How can a small protein cover a patch of exposed leucines and valines while satisfying the charged side chains and the open strand edge beside it? This site, on a GYD domain-containing protein from a Candidatus Bathyarchaeota archaeon, poses that problem to a 74-residue minibinder. Every structure and binding effect described here is computed, not measured.

Target: MHFILLFKFRGKPPRDLAERVEELSRRPPPGFKPYGFYWTLGSLDAVWHVEAESVPEALLAALRFREIADVEVLPALPLGEVSRLLEKPD

Starting binder: GREERKARIIAEARRVAASPTPPTAEEFLRIVNELADLGLLDDAEWFIRQNADVLNRMARDPNLNGSFKLGPSQ

In silico complex, binder last:
Amino acid sequence: MHFILLFKFRGKPPRDLAERVEELSRRPPPGFKPYGFYWTLGSLDAVWHVEAESVPEALLAALRFREIADVEVLPALPLGEVSRLLEKPD
Amino acid sequence: GREERKARIIAEARRVAASPTPPTAEEFLRIVNELADLGLLDDAEWFIRQNADVLNRMARDPNLNGSFKLGPSQ
């Protein structure tokens, strides 16, 4: 399942944030596959595209950052899956 | 105090997980966030995993407005 994690930091993010995200990309937990992590300019501070085995795995990943950020976890569909949904009746 | 709040939220999480009626998204998030605010991360993980089936259904239902906000005062 794909998810978008939306970050809003409560204070200054830790100086080693990029290193922590890169380490998770090199050695992901079982059932967790990180993709693009983006530092954003605007109303949000960062966005992280991840794939997880299930919703619990995505939520547990998000909880790792609760001390530094409010995190919103969005279930997300790849564009190809959206096309199939748009073809379904009602 | 704090210890009474911990005991109360743990008991509530166990009661909700044992219920034949699954929690709403709002109820689920309130309990998870309160457990996490009190530092009860093992209990939060347990509660999240007890509700895996309903959470996975919410995430796959196009008629649900399902995002999960994690943070204080949720």

Each round alters the reference, the best design so far, beginning with this one. Target residues are marked as such; all others are the binder's.

Round 1. Phe28 rests on target Leu59, Asp37 pairs with target Arg66, and Leu55 meets target Val55. What does Phe28Tyr/Asp37Pro/Leu55Ile do?

Prediction: A large loss, with no reliable placement of the binder. Proline removes a charge and may distort its helix, but the changes cannot be separated.

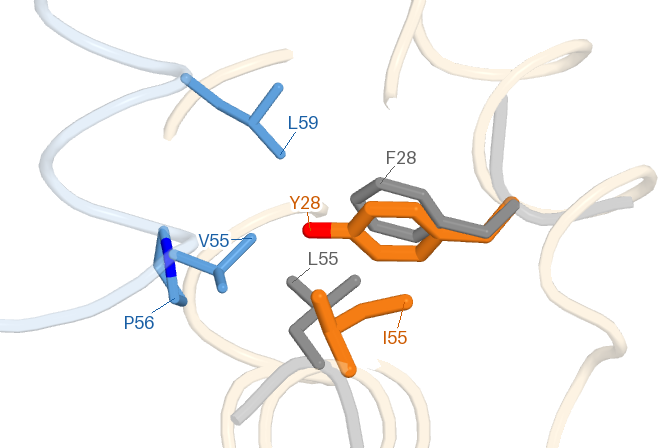
Leu55Ile and Phe28Tyr with target Val55, Pro56 and Leu59; old side chains are gray, new ones orange and target residues blue. Each close-up shows one of several predicted models, with close polar atoms joined by dashes; only those that persist from model to model count as bonds in the text.

Round 2. Asn33 has no lasting target contact. How does Asn33Glu fare?

Prediction: It comes out behind. Glu33 only grazes target Arg66, and Leu70 leaves target Leu59. In this setting, the charge apparently finds no firm partner.

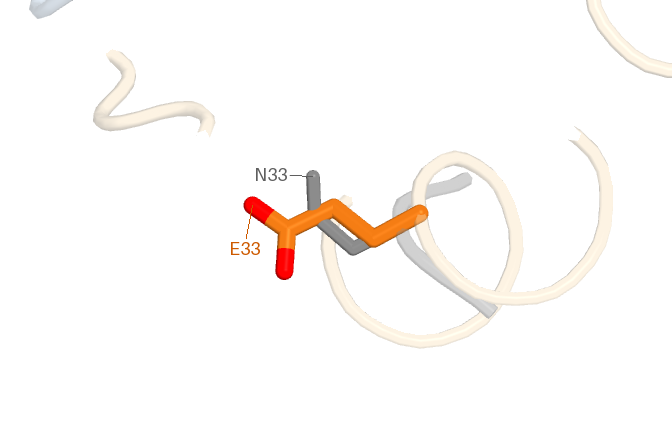
Asn33Glu, with no target residue near enough to draw.

Round 3. Ala36 touches target Arg66 and hydrogen-bonds to it through the backbone, beside the Asp37 salt bridge. What follows from Ala36Met/Asp37Gly?

Prediction: The modelled interaction gets weaker. Met36 reaches target Leu63 and Arg66, and Leu41 also meets that arginine, but Gly37 holds nothing and Leu70 loses target Ala62. Added packing may not repay the missing salt bridge.

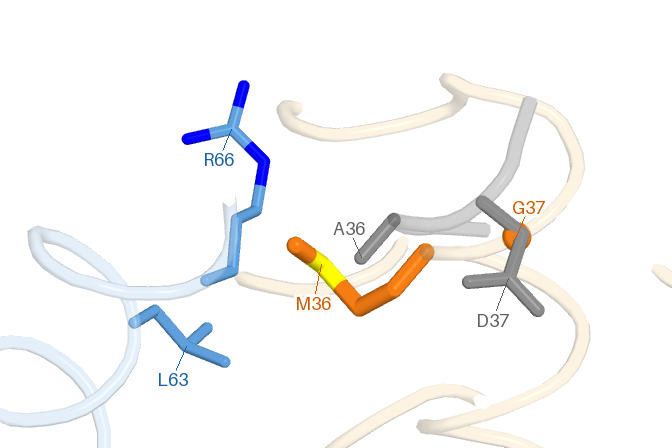
Ala36Met/Asp37Gly with target Leu63 and Arg66.

Round 4. Arg60 lies against target Met1, Lys69 against target Glu72, and Gly71 skims target Arg10 and Asp70. What about Arg60Trp/Lys69Arg/Gly71His?

Prediction: The variant falls far behind. Trp60 spreads over target Met1, Pro75, Ala76 and Leu77, Arg69 forms a salt bridge with target Glu72, and His71 is unengaged. These contacts do not explain the loss.

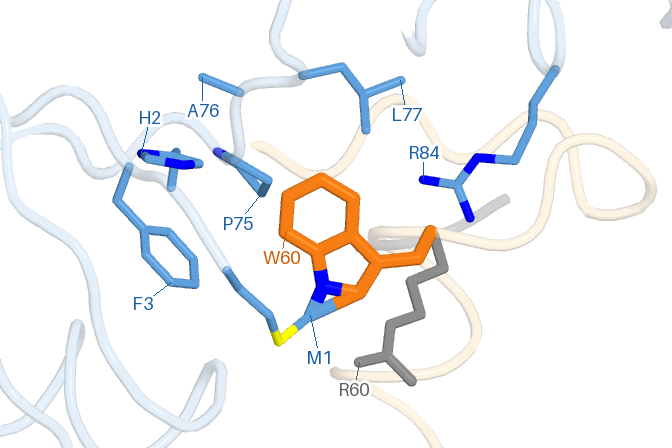
Arg60Trp with target residues including Met1, Pro75, Ala76 and Leu77.

Round 5. Asn56 hydrogen-bonds to the backbone of target Val55. What is the effect of Asn56Leu?

Prediction: A loss. Leu56 takes over the contact with target Met1 from Arg60. Leucine is similar in size to asparagine but lacks its amide, so the missing hydrogen bond is the likely cost.

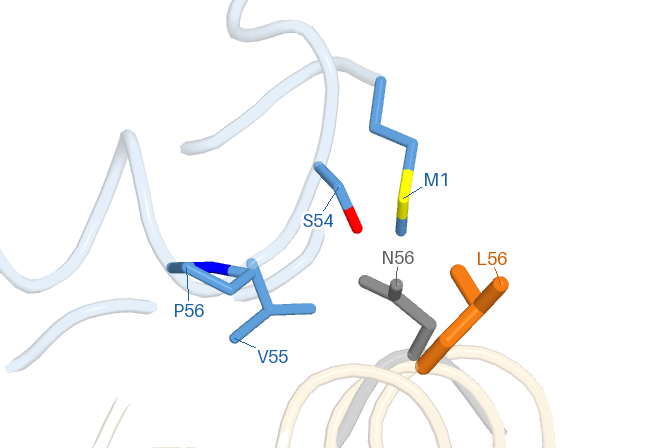
Asn56Leu with target Met1, Ser54, Val55 and Pro56.

Round 6. In the binder's tail, Gly71 brushes target Arg10 and Asp70, Pro72 leans on that arginine, and Ser73 is free. How does Gly71Arg/Pro72Ser/Ser73Thr compare?

Prediction: It comes out ahead and becomes the reference. Arg71 lies against target Asp70 in a salt bridge, and the Ser72 backbone hydrogen-bonds to the same aspartate. Polar anchoring of the tail probably helps, though no single change is isolated.

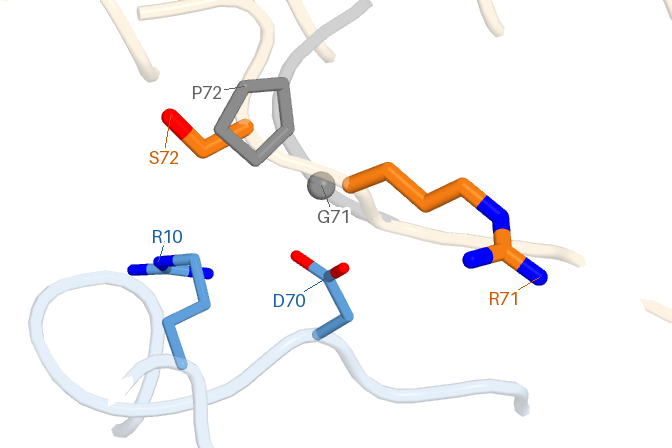
Pro72Ser and Gly71Arg with target Arg10 and Asp70.

Round 7. Ile48 nestles against target Pro56 and Leu59. What happens with Ile48Phe?

Prediction: The modelled interaction gets much weaker, and the binder's position becomes uncertain. The rigid ring is probably too bulky where these helices meet.

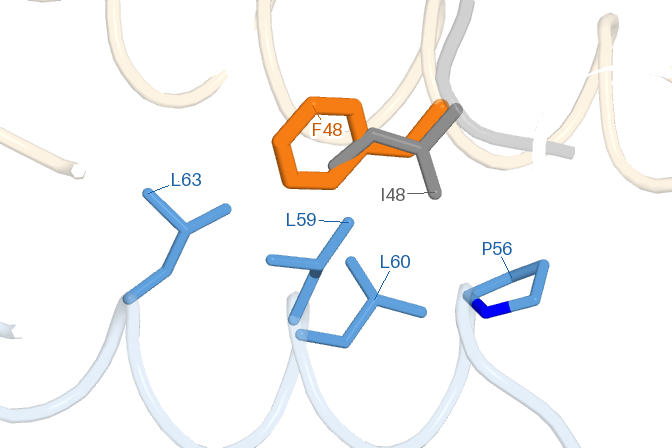
Ile48Phe with target Pro56, Leu59, Leu60 and Leu63.

Round 8. Ala44 just reaches target Leu63, and Leu55 covers target Val55. Where does Ala44Met/Leu55Gln land?

Prediction: Far behind, without a dependable bound arrangement. Methionine may crowd the interface, or glutamine may bury a polar group against hydrocarbon.

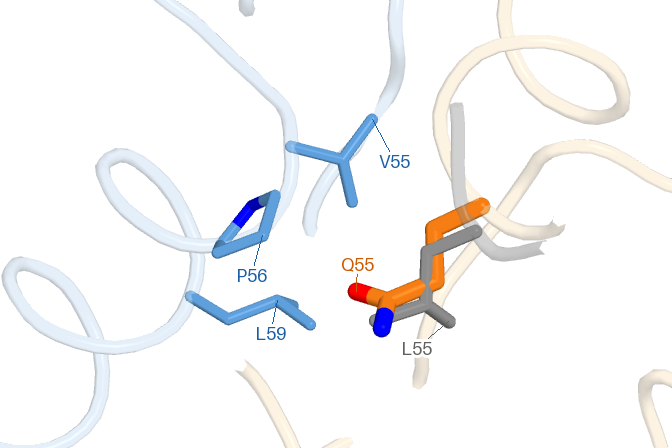
Leu55Gln with target Val55, Pro56 and Leu59.

Round 9. Ala36 touches target Arg66, Leu41 grazes it, and Ala52 sits on target Pro56. What does Ala36Tyr/Leu41His/Ala52Asp bring?

Prediction: A large loss, leaving no trustworthy contacts to read. Tyrosine's bulk and the cost of burying aspartate against proline are both plausible causes.

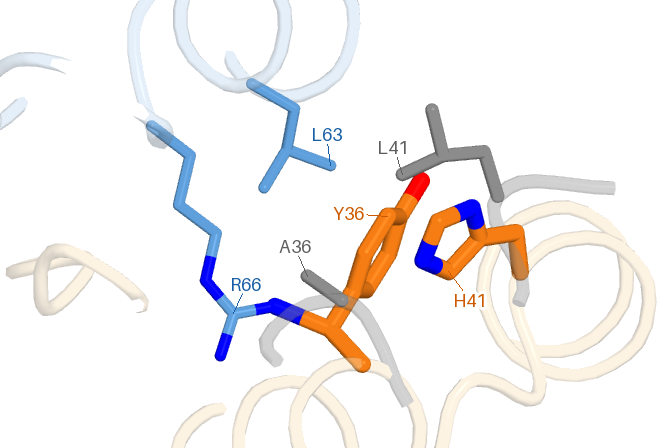
Ala36Tyr and Leu41His with target Leu63 and Arg66.

Round 10. Ala36 meets target Arg66, Glu45 lies along target Leu60, and Arg49 pairs with target Glu57. How does Ala36Tyr/Glu45Ile/Arg49Asn do?

Prediction: It trails by a wide margin, and the complex is poorly defined. Tyr36 recurs from round 9, which makes it a suspect, but the other changes could also be responsible.

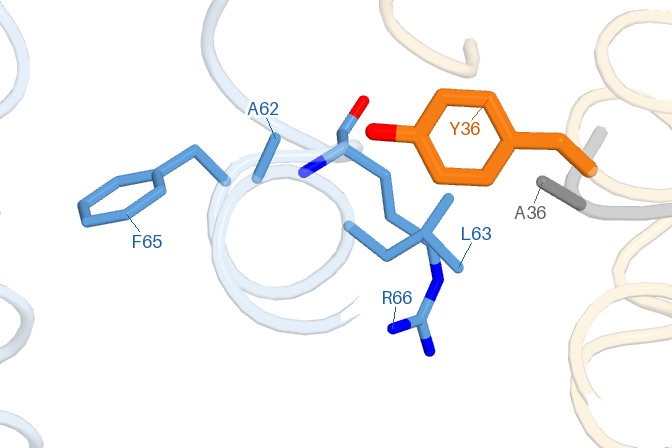
Ala36Tyr with target Ala62, Leu63, Phe65 and Arg66.

Round 11. Leu41 skims target Arg66, and Asn56 bonds to target Val55. Leu70 sits among target Leu59, Ala62 and Leu63, pairing backbones with target Val71. What comes of Leu41Asp/Asn56Tyr/Leu70Arg?

Prediction: Modelled binding is far weaker, with no settled geometry. Arginine would put a charge into a hydrophobic hollow, and tyrosine removes the amide examined in round 5; either could contribute.

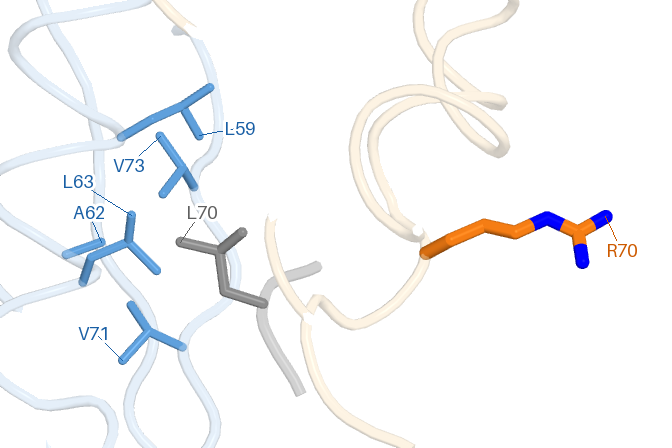
Leu70Arg, laid onto the earlier design's pose, with target Leu59, Ala62, Leu63, Val71 and Val73.

Round 12. Neither Ala25 nor Asn65 keeps contact with the target. What does Ala25Lys/Asn65Asp do?

Prediction: A gain, and both changes enter the reference. The new residues also lack steady contacts, so the interface offers no explanation.

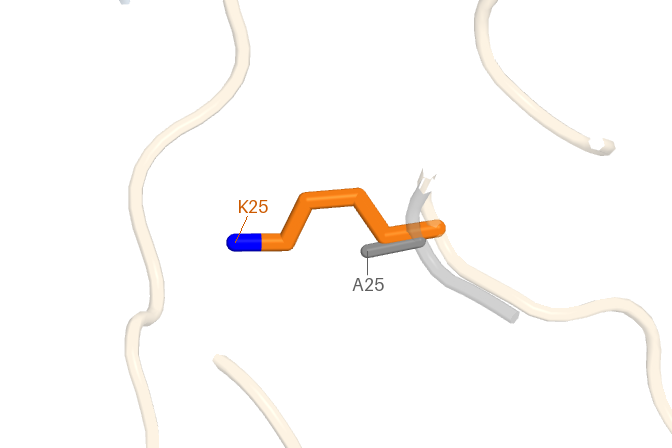
Ala25Lys, with no target residue within drawing range.

Round 13. Asn33 still has no regular partner. How does Asn33Glu fare in the present reference?

Prediction: The modelled interaction gets stronger, and the change is kept. Glu33 and Leu70 now lie against target Arg66. Ser72 gains contact with target Ala69 and a side-chain hydrogen bond to target Asp70, from which Arg71 loosens. The reversal from round 2 suggests that the intervening changes, perhaps those in the tail, make glutamate useful here.

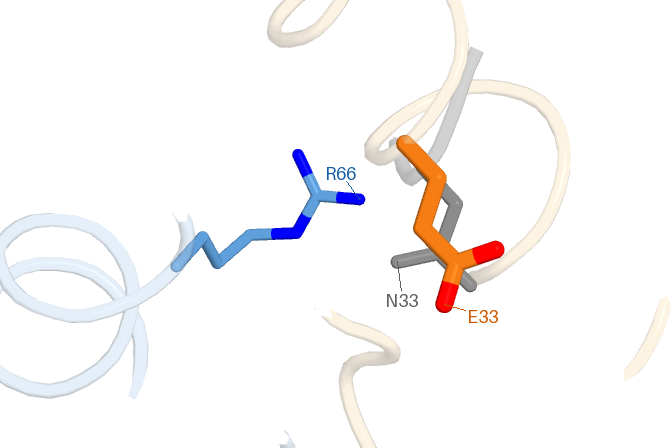
Asn33Glu with target Arg66.

Round 14. Arg49 makes a salt bridge with target Glu57. What follows from Arg49Tyr?

Prediction: Little difference, so the reference stands. Tyr49 hydrogen-bonds to target Glu57 and lies across it and target Pro56 and Leu60, while Ala52 loses that proline. The gains and losses appear to cancel.

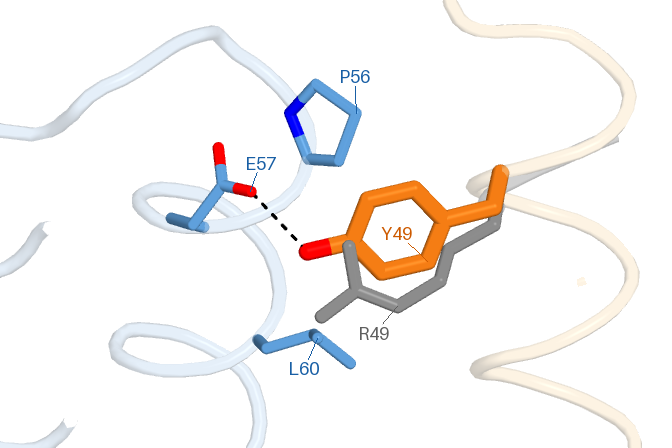
Arg49Tyr with target Pro56, Glu57 and Leu60.

Round 15. Arg60 rests on target Met1. What is the effect of Arg60Glu?

Prediction: Roughly a tie, and Arg60 stays. Glu60 keeps the contact, suggesting that the side chain's carbon stem matters more than its charge.

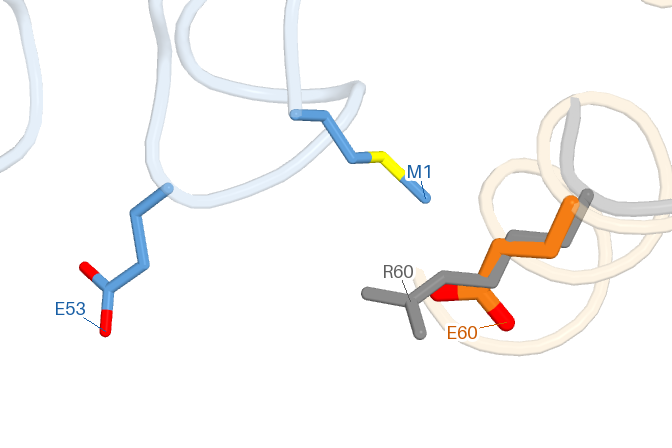
Arg60Glu with target Met1 and Glu53.

Round 16. Glu33 touches target Arg66, and Ser72 engages target Arg10, Ala69 and Asp70. The Thr73 backbone now hydrogen-bonds to target Arg10 and Arg66. How does Glu33Asn/Ser72Ala/Thr73Ser compare?

Prediction: It comes out behind. The replacements make only glancing contacts, and Val32 loses target Leu63. Ala36 and Arg71 regain some packing, but probably too little to offset the tail's lost hydrogen bonds.

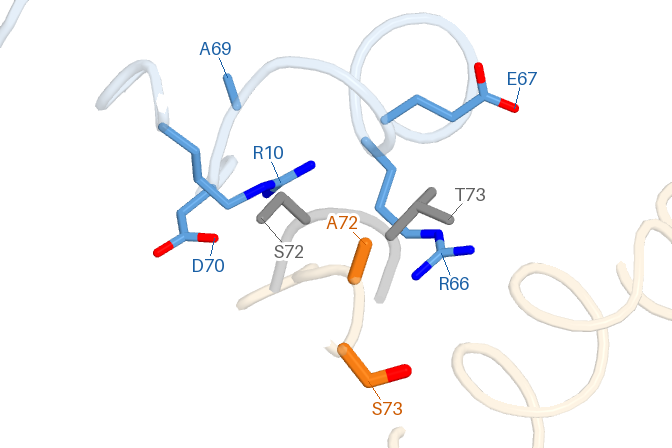
Ser72Ala and Thr73Ser with target Arg10, Arg66, Glu67, Ala69 and Asp70.

Round 17. Ala36 now only brushes target Leu63 and Arg66. What about Ala36Asp?

Prediction: Essentially level, and the change is not kept. Asp36 touches target Leu63 and forms a salt bridge with target Arg66, while the Ser72 side chain switches from target Asp70 to the arginine's backbone. The cost of stripping water from aspartate may cancel the benefit.

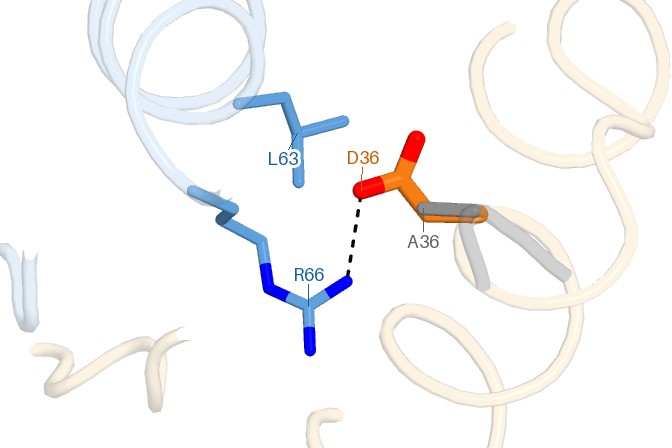
Ala36Asp with target Leu63 and Arg66.

Round 18. Starting from the same light contacts, what does Ala36Gly do?

Prediction: The modelled interaction holds about steady, and alanine remains. Gly36 grazes target Arg66, and Val32 slips off target Leu63. The alanine methyl seems to contribute little.

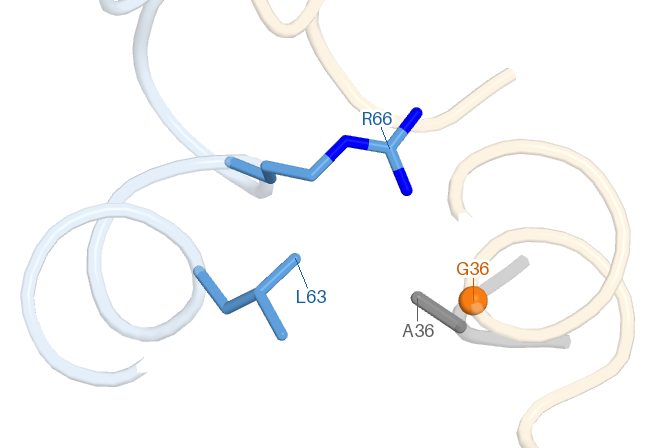
Ala36Gly with target Leu63 and Arg66.

Round 19. Leu29 has no steady partner, Glu33 meets target Arg66, and Thr73 bonds to target Arg10 and Arg66. Where does Leu29Phe/Glu33Asn/Thr73Ser land?

Prediction: Far behind. Phe29 stays unengaged, the Asn33 backbone bonds to target Arg66, and Ser73 scarcely reaches it. Ala36 and Arg71 gain packing, while Val32, Ile48 and Leu70 lose some. As in round 16, reverting positions 33 and 73 may loosen the tail, and Phe29 may additionally disturb the helices.

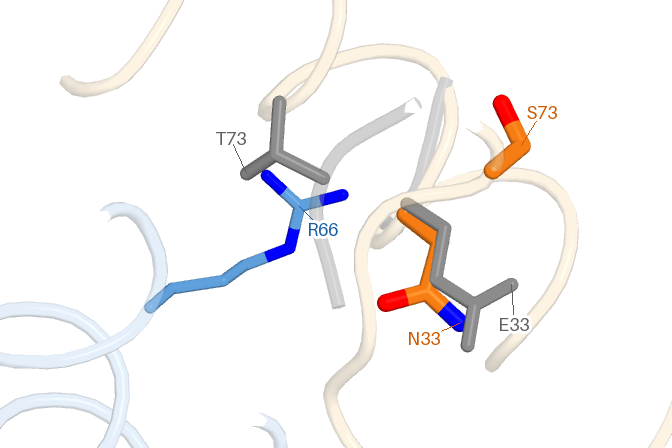
Thr73Ser and Glu33Asn with target Arg66, the old binder laid onto the new pose.

The best design is the reference from round 13. It carries Ala25Lys/Asn33Glu/Asn65Asp/Gly71Arg/Pro72Ser/Ser73Thr and comes out far ahead of the start in the prediction, with a confidently modelled interface.

Final binder: GREERKARIIAEARRVAASPTPPTKEEFLRIVEELADLGLLDDAEWFIRQNADVLNRMARDPNLDGSFKLRSTQ

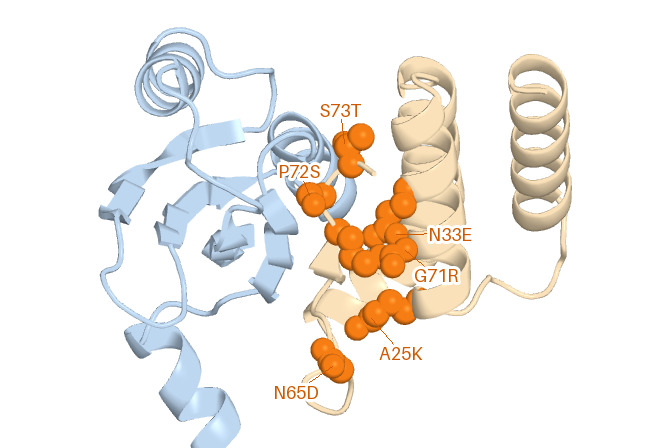
The final complex, with the target pale blue, the binder pale orange and side chains that differ from the start as orange spheres.

The predictions favor a closely fitted hydrophobic centre: Phe28, Val32, Ile48, Ala52, Leu55, Phe68 and Leu70 over the target helix bearing Val55, Pro56, Leu59, Leu60 and Leu63. The backbones of Phe68 and Leu70 pair with target Val73 and Val71, and position 56 prefers an amide that can bond to the backbone of target Val55.

At the rim, they favor Asp37 beside target Arg66 and a polar Arg71, Ser72 and Thr73 tail along target Arg10, Arg66 and Asp70. Glu33 helps only in the later background, and Lys25 with Asp65 helps for reasons the contacts leave open. Position 36 accepts alanine, glycine or aspartate, 49 arginine or tyrosine, and 60 either charge. The predictions disfavor phenylalanine at 48 and leucine at 56. Less certainly, because these changes come in combinations, they also disfavor bulk at 36, loss of Asp37, and polar or charged side chains at 52, 55 and 70.